# An antibody Fv against a HIT domain protein

A proline sits in a loop on the surface of the target, a HIT domain-containing protein from Bdellovibrionota, and both chains of the starting antibody Fv close around it.

Target sequence: MSDQECLFCKMVNGDVPVEIIYNDVNVIGFKDINPEAKIHHVFIHRTHSKDVIEMAKDSGRQLEHLFHAMTEYMVDNDMHADGARIVTNIGTNGGQSVFHTHFHLLGGERLGHFGH

Starting heavy and light chains: VH: QVQLVQSGAEVKKPGSSVKVSCKASGGSLKNSTVSWVRQAPGQGLEWMGWIVFFAGKANYAQKFQGRVIITADESSNTAYMELNSLKSEDTAVYYCAKAQAYDDDDPGPSIDTQLGIWGQGTMVTVSS VL: DIVLTQTPLSLPVSLGDQASISCRSSQSLLNSNGNTDLHWYLQKPGQSPKLLIYKVSNRASGVPDRFSGSGSGTDFTLKISRVEAEDLGVYFCSQADENYTITFGAGTKLELK

The predicted pose of the binder on its target:
Amino acid sequence: MSDQECLFCKMVNGDVPVEIIYNDVNVIGFKDINPEAKIHHVFIHRTHSKDVIEMAKDSGRQLEHLFHAMTEYMVDNDMHADGARIVTNIGTNGGQSVFHTHFHLLGGERLGHFGH
Amino acid sequence: QVQLVQSGAEVKKPGSSVKVSCKASGGSLKNSTVSWVRQAPGQGLEWMGWIVFFAGKANYAQKFQGRVIITADESSNTAYMELNSLKSEDTAVYYCAKAQAYDDDDPGPSIDTQLGIWGQGTMVTVSS
Amino acid sequence: DIVLTQTPLSLPVSLGDQASISCRSSQSLLNSNGNTDLHWYLQKPGQSPKLLIYKVSNRASGVPDRFSGSGSGTDFTLKISRVEAEDLGVYFCSQADENYTITFGAGTKLELK
């Protein structure tokens, strides 16, 4: 997949009129379409990789940037005290439909069971 | 709630330029997209372009490509629209408008093209 | 660019009437992601446009339930079940395509007979 056809890369580049909920030099966050919880946000690194496996091979600190962003958002929005869940899906059987590494942040209510 | 306040009316000569400002209060534009829309007297609405604030990237309607410059100043919470090489046909009210996100909307990220918050409009008159 | 054709261009009514305004697009507005970015605005005299309906059928905040939107593909309708004096003005439909280029219909003036 090329970066120019990736919806999330287009969002990072300002080619899509997305409203974001988090922004720093490395990471953006936005609301998910099919919320699984009262709060359901997606965090992406501005640098493209197809999944967390590819991201983890990179010598950059991309995973560190993402967890810093998500934890900063949780503290700033009082999600830490109420509880939250961070999920990343790998491949179609894992539930991944967009092949730009992304992490789901869920919270704001009691969350259901993990998986099926 | 976010409110958009635009700069005052302007009278311009053909061939000159105009720069209209759109300042937000009651909330930040830094995470948002702002559009510019104009309306000639007695006419309908014409979209000119938008800017994504966090990226500093403007996207223009084909008709205005090369004549319009849309910019964002995150520190002053202000969007700008500059229209160059003015003609009498550019006489219009120029609006800024913010895209409005709604929970429970369509599938996908919060990509919203509905313009939920509008400035008061800026009359630009181009006359010789 | 996608062309939106509104009919009628002028719609005279009496207060209490039901009103119906049509917006037809030159091509389907169903995006590949399943979205349809067809919106309705009201502009009262001397005022900025105000969003009424977004994404075909969703009422914006504060919009009375006498306003409803429907349609799919190329044919869309705004209905007002019982016209009130505050509903008079010009109604515009708008769309955004898959490149998020926005176009508007020419407007429908709702006015008293």

Nothing here comes from an experiment: the structures and all effects on binding are a model's predictions. Residues are numbered sequentially along each chain, not by an antibody scheme.

The proline is target P17, touched by heavy T33, W50 and I111 and by light Y100. Each variant is built on the best design so far, called the working design, and is compared with it.

## The light chain edge and heavy loops H1 and H2

What happens when heavy T113S is paired with light N35Y? Heavy T113, in CDR-H3, only grazes target P17, and light N35, in CDR-L1, makes no lasting contact. The pair is computed to be favorable, and both substitutions enter the working design. Heavy S113 stays off the target, while light Y35 packs against target I33 and hydrogen-bonds to target N34. Heavy T33 gains hydrogen bonds to the target V18 backbone, though heavy P109 leaves target M11 and F30. The tyrosine's longer reach may help, but neither substitution is tested alone.

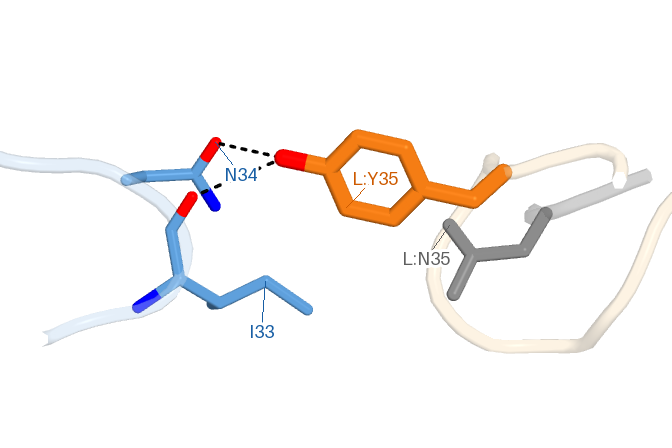
Light N35Y beside target I33 and N34, with the old side chain gray, the new one orange and target residues blue. Only one of the repeated predictions is pictured each time, with dashes for its possible hydrogen bonds; the text counts only contacts that most of the models share.

How does heavy F54A fare? This CDR-H2 phenylalanine lies against target V12, V18, I20, N23 and I28, a largely hydrophobic patch. The substitution is expected to hurt badly, and the variant has no reliable bound structure. Alanine's methyl group probably cannot cover the surface that the ring buries.

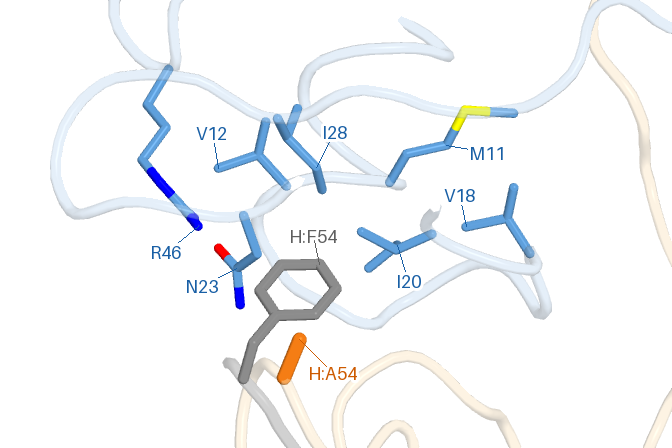
Heavy F54A with target V12, V18, I20, N23 and I28.

What do heavy N31P and D104T do together? Heavy N31, in CDR-H1, rests on target I20 and shares a backbone hydrogen bond with it. Heavy D104, in CDR-H3, touches target I39 and hydrogen-bonds to target H41 and Y73. The combination is computed to be strongly unfavorable, and the Fv cannot be placed with confidence. Proline restricts the backbone and threonine lacks aspartate's carboxylate, so either could be responsible.

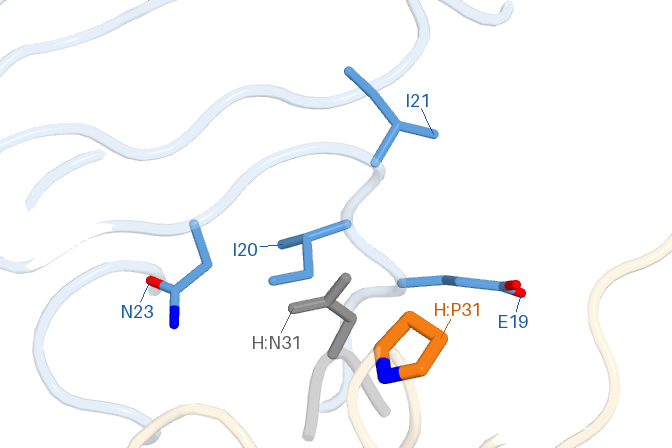
Heavy N31P near target E19, I20, I21 and N23.

What about heavy Y102P? The tyrosine, in CDR-H3, leans on target K31. Replacing it is expected to hurt a great deal. The proline's backbone accepts a hydrogen bond from target K31, but the ring's packing is gone, and heavy T33 loses its backbone pairing with target V18. A rigid proline may reshape the loop enough to disturb contacts elsewhere.

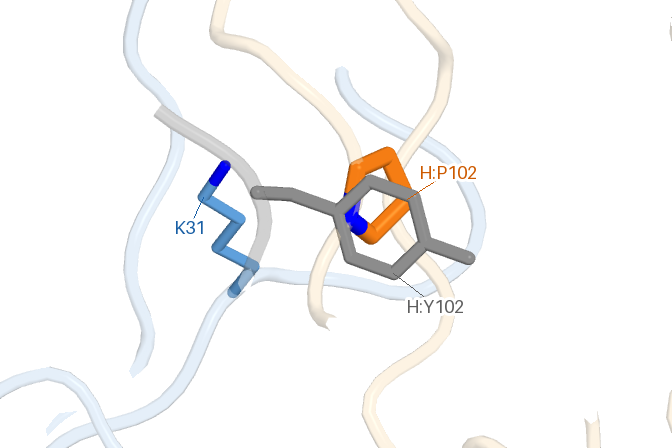
Heavy Y102P next to target K31.

And heavy N31F, made alone? Again the asparagine starts out packed against target I20, with their backbones bonded. The computed effect is sharply unfavorable, and no dependable pose emerges. Phenylalanine might seem a natural partner for isoleucine, but its bulk may prevent the close approach that backbone pairing needs. Without a structure, that remains a guess.

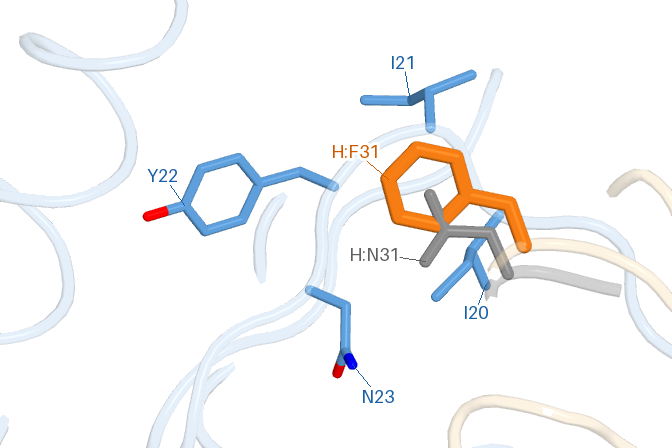
Heavy N31F alongside target I20, I21, Y22 and N23.

## The base of H3 and nearby light chain positions

How does heavy A99T compare? The alanine, near the start of CDR-H3, touches target E19. Threonine here is expected to hurt. It only brushes target V18 and E19, while heavy T33 loses a hydrogen bond to target E19 and heavy Y102 comes away from target K31. A polar side chain that branches close to the backbone may crowd this spot without reaching far enough to pack.

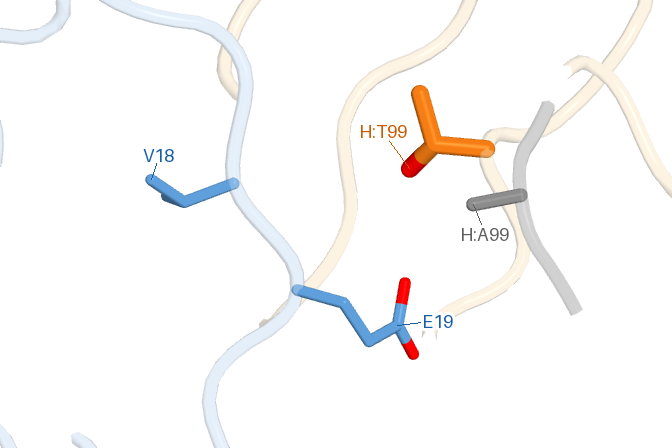
Heavy A99T facing target V18 and E19.

What does heavy A99L do at the same position? The starting point is still alanine against target E19. This substitution is computed to be favorable and is carried forward. Leucine spreads across target P17, V18 and E19, and heavy D112 regains a backbone hydrogen bond with target P17, although heavy D104 loses its contacts with target I39 and H41. Being nonpolar and branching farther out than threonine, leucine probably fills space that both shorter residues leave open.

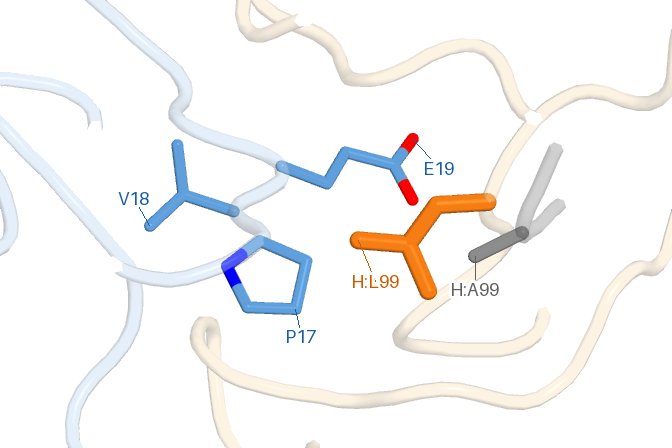
Heavy A99L facing target P17, V18 and E19.

What comes of light D37N? This CDR-L1 aspartate has no persistent contact with the target. Changing it is expected to hurt severely. The asparagine does not reach the target either, yet heavy S110 and D112 lose their hydrogen bonds to the backbone of target K31 and P17, respectively. Direct contacts do not explain the result. The aspartate may help hold CDR-H3 in position from within the Fv.

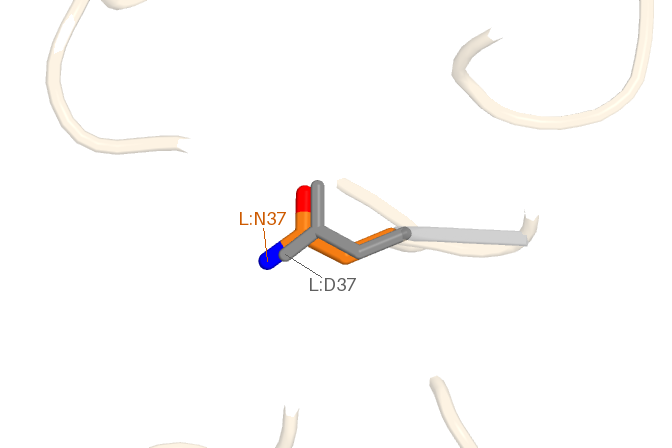
Light D37N, with no target residue close enough to draw.

Where do light T101I and I102L leave the design? Both positions are in CDR-L3, and neither holds a contact with the target. The pair is computed to be roughly neutral and is not kept. The new side chains also stay clear of the target, which probably explains the tolerance, though light D37N shows that distance alone is no guarantee.

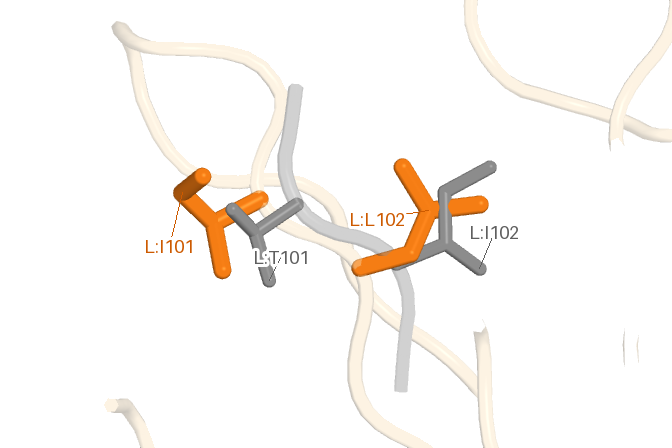
Light T101I and I102L, with no target residue near enough to show.

## The far side of H3

What follows from heavy P107S with P109V? These CDR-H3 prolines rest on target P35 and I33, respectively. Together the substitutions are expected to hurt. The serine loses contact and the valine only skims target I33. Heavy D103 gains a salt bridge with target K31, but heavy S110 loses hydrogen bonds to the backbone of target E19 and K31. The prolines may keep the loop shaped for those bonds, although their separate roles are unresolved.

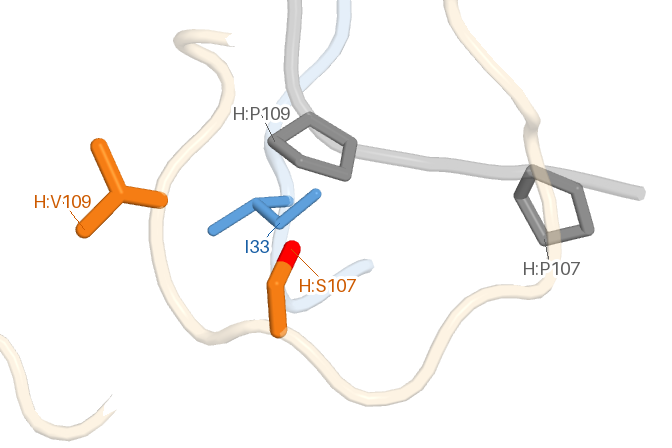
Heavy P109V and P107S with target I33, the old binder laid onto the new pose.

How does heavy D112S turn out? The aspartate meets target P17 through a hydrogen bond between their backbones. The substitution is expected to help, and it joins the working design. Serine keeps the same bond, and the only other change is that heavy S110 stops touching target F30, so contacts do not explain the gain. Removing a negative charge near a loop that carries target D15 and E19 is one possible reason.

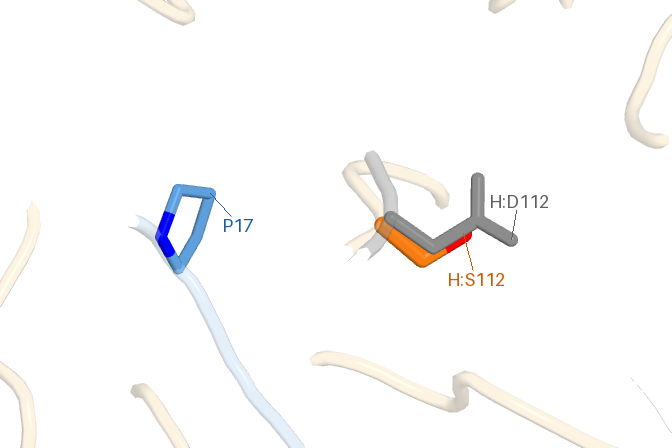
Heavy D112S beside target P17.

What is the effect of heavy S110R plus light N33Y? Heavy S110 hydrogen-bonds to the backbone of target E19 and K31, while light N33 just brushes target I33. This variant is computed to be unfavorable. Arginine retains only the backbone pairing with target E19, and the new tyrosine finds no stable contact. Heavy Y102 and light Y35 also lose their packing. Serine's small hydroxyl group probably fits where arginine cannot, but the light chain substitution may share the blame.

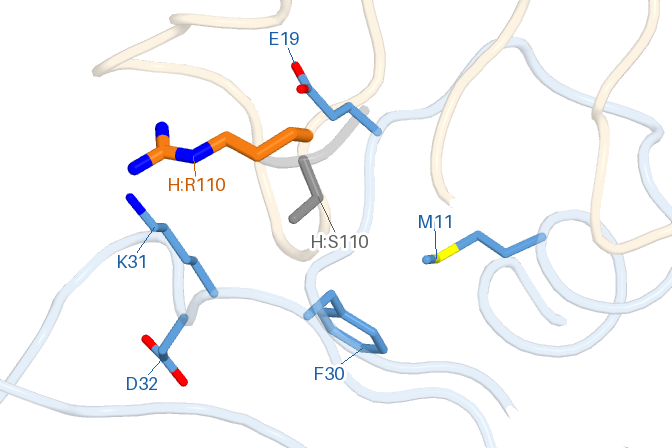
Heavy S110R among target M11, E19, F30, K31 and D32.

## Around the proline loop and its flanks

What happens with heavy W50Y? The CDR-H2 tryptophan covers target D15, V16 and P17. The exchange is expected to make little difference, so tryptophan stays. Tyrosine still packs on target V16 and P17 and adds a hydrogen bond to the target D15 backbone, while light Y35 gains one to the target I33 backbone. The added bonds may offset the smaller ring.

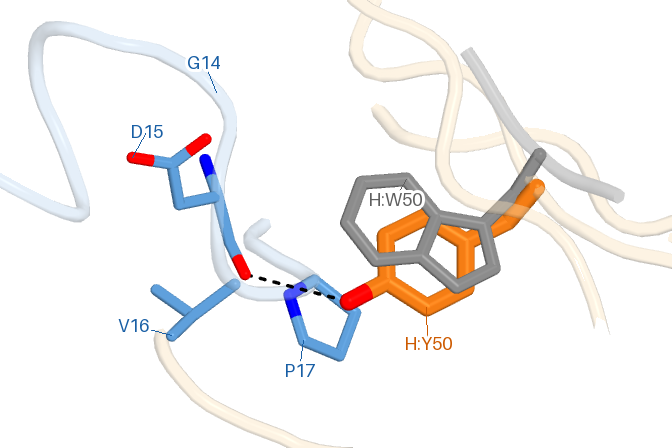
Heavy W50Y against target G14, D15, V16 and P17.

And heavy S112T? The serine holds the backbone hydrogen bond to target P17. The computed effect is about neutral, and serine is retained. Threonine makes the same bond, which needs no particular side chain. Since both residues are small and uncharged, the result fits the idea that aspartate's charge is the drawback here.

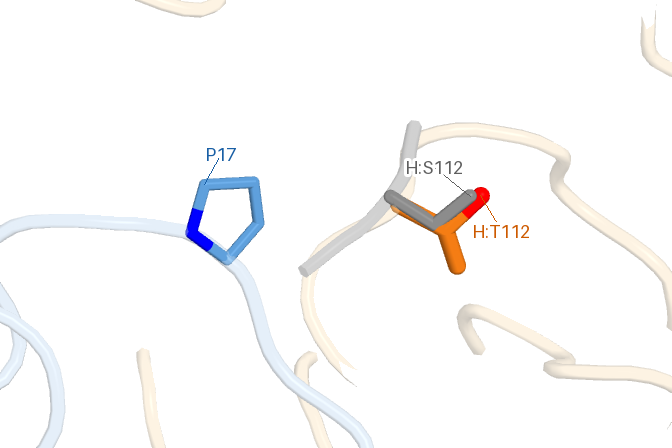
Heavy S112T beside target P17.

What does heavy F54P bring? In the current working design, the phenylalanine contacts target V12, V18, I20 and N23. Proline is computed to be highly unfavorable, leaving no trustworthy placement of the Fv. Like alanine, it probably falls short of the hydrophobic patch, and it may also strain CDR-H2.

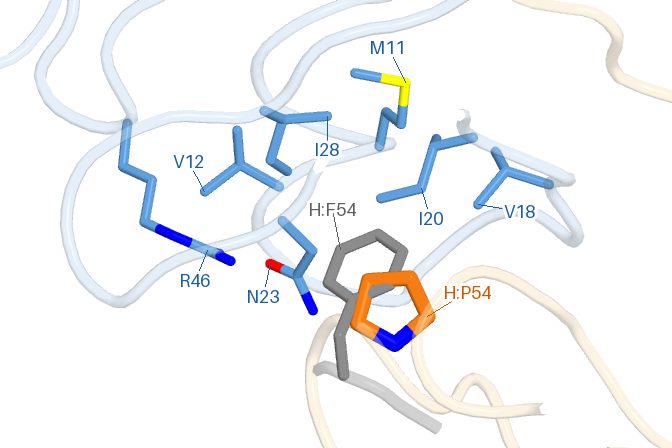
Heavy F54P with target V12, V18, I20 and N23.

How about light Y100F? This CDR-L3 tyrosine lies on target V16 and P17. The substitution is expected neither to help nor to hurt appreciably, and it is not adopted. Phenylalanine touches the same residues, suggesting that the ring does the work and the hydroxyl adds little.

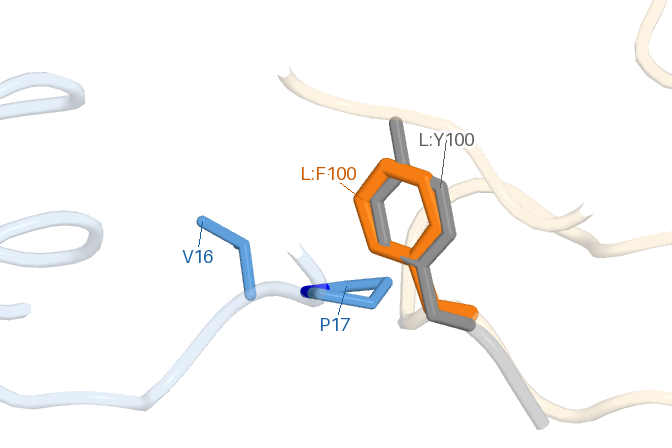
Light Y100F against target V16 and P17.

What do heavy Y102D and light Y35K do in combination? Heavy Y102 now packs against target E19, I21 and K31, and light Y35 against target I33. The pair is computed to be unfavorable. Neither new residue keeps a steady contact, and heavy S110 loses its bond to the target K31 backbone. Charged side chains are probably poor replacements for rings on these surfaces, and aspartate forms no salt bridge with target K31. The cost cannot be assigned to either substitution alone.

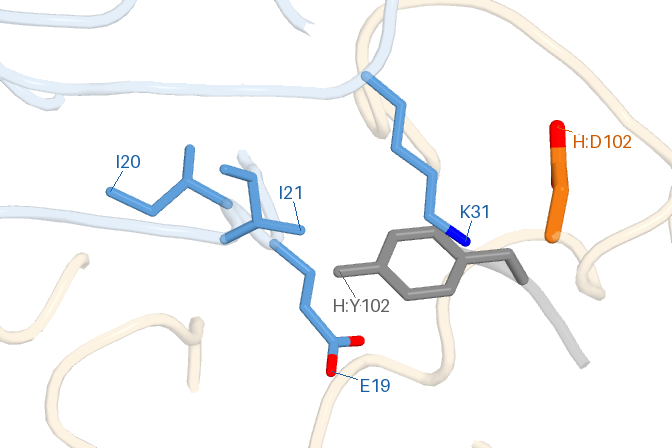
Heavy Y102D near target E19, I20, I21 and K31.

## What this target asks of a binder

Which design comes out on top? It carries heavy A99L, D112S and T113S with light N35Y. It is predicted to be far better than the start, and its modelled interface is confident.

Final heavy and light chains: VH: QVQLVQSGAEVKKPGSSVKVSCKASGGSLKNSTVSWVRQAPGQGLEWMGWIVFFAGKANYAQKFQGRVIITADESSNTAYMELNSLKSEDTAVYYCAKLQAYDDDDPGPSISSQLGIWGQGTMVTVSS VL: DIVLTQTPLSLPVSLGDQASISCRSSQSLLNSNGYTDLHWYLQKPGQSPKLLIYKVSNRASGVPDRFSGSGSGTDFTLKISRVEAEDLGVYFCSQADENYTITFGAGTKLELK

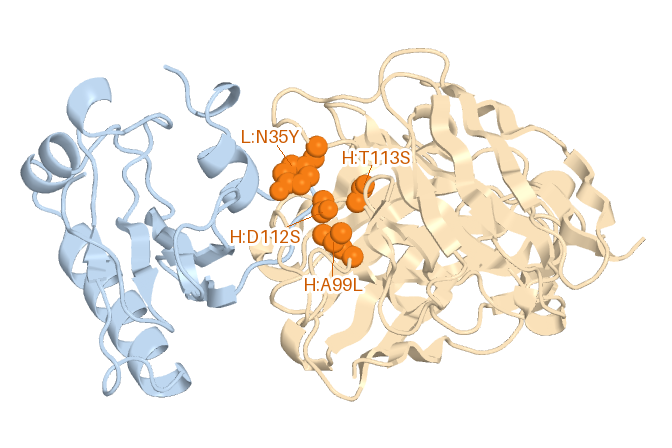
The whole final complex, with the target pale blue, the binder pale orange and side chains that differ from the start as orange spheres.

Which side chains do the predictions favor? They favor nonpolar cover over the target stretch from V12 to I20. That means phenylalanine at heavy 54, leucine at heavy 99, and aromatic rings around target P17: tryptophan or tyrosine at heavy 50, and tyrosine or phenylalanine at light 100. On the flanks they favor keeping heavy Y102 against target K31 and, on evidence from paired substitutions only, light Y35 against target I33.

They also favor preserving hydrogen bonds to the target backbone, which heavy N31, T33, S110 and S112 make with target I20, V18, E19 and P17, respectively. Heavy 112 does best with a small uncharged residue, serine or threonine. Heavy K57 and K98 form salt bridges with target D15 and E19, though neither lysine is varied.

What do the predictions warn against? Avoid shrinking heavy F54, or placing phenylalanine at heavy 31, threonine at heavy 99 or proline at heavy 102. Be wary of removing the prolines at heavy 107 and 109, enlarging heavy S110, or trading the flanking tyrosines for charged residues, although each of these is seen only in combination. Keep light D37 too: it makes no lasting contact with the target, yet even a change to asparagine is expected to hurt binding greatly.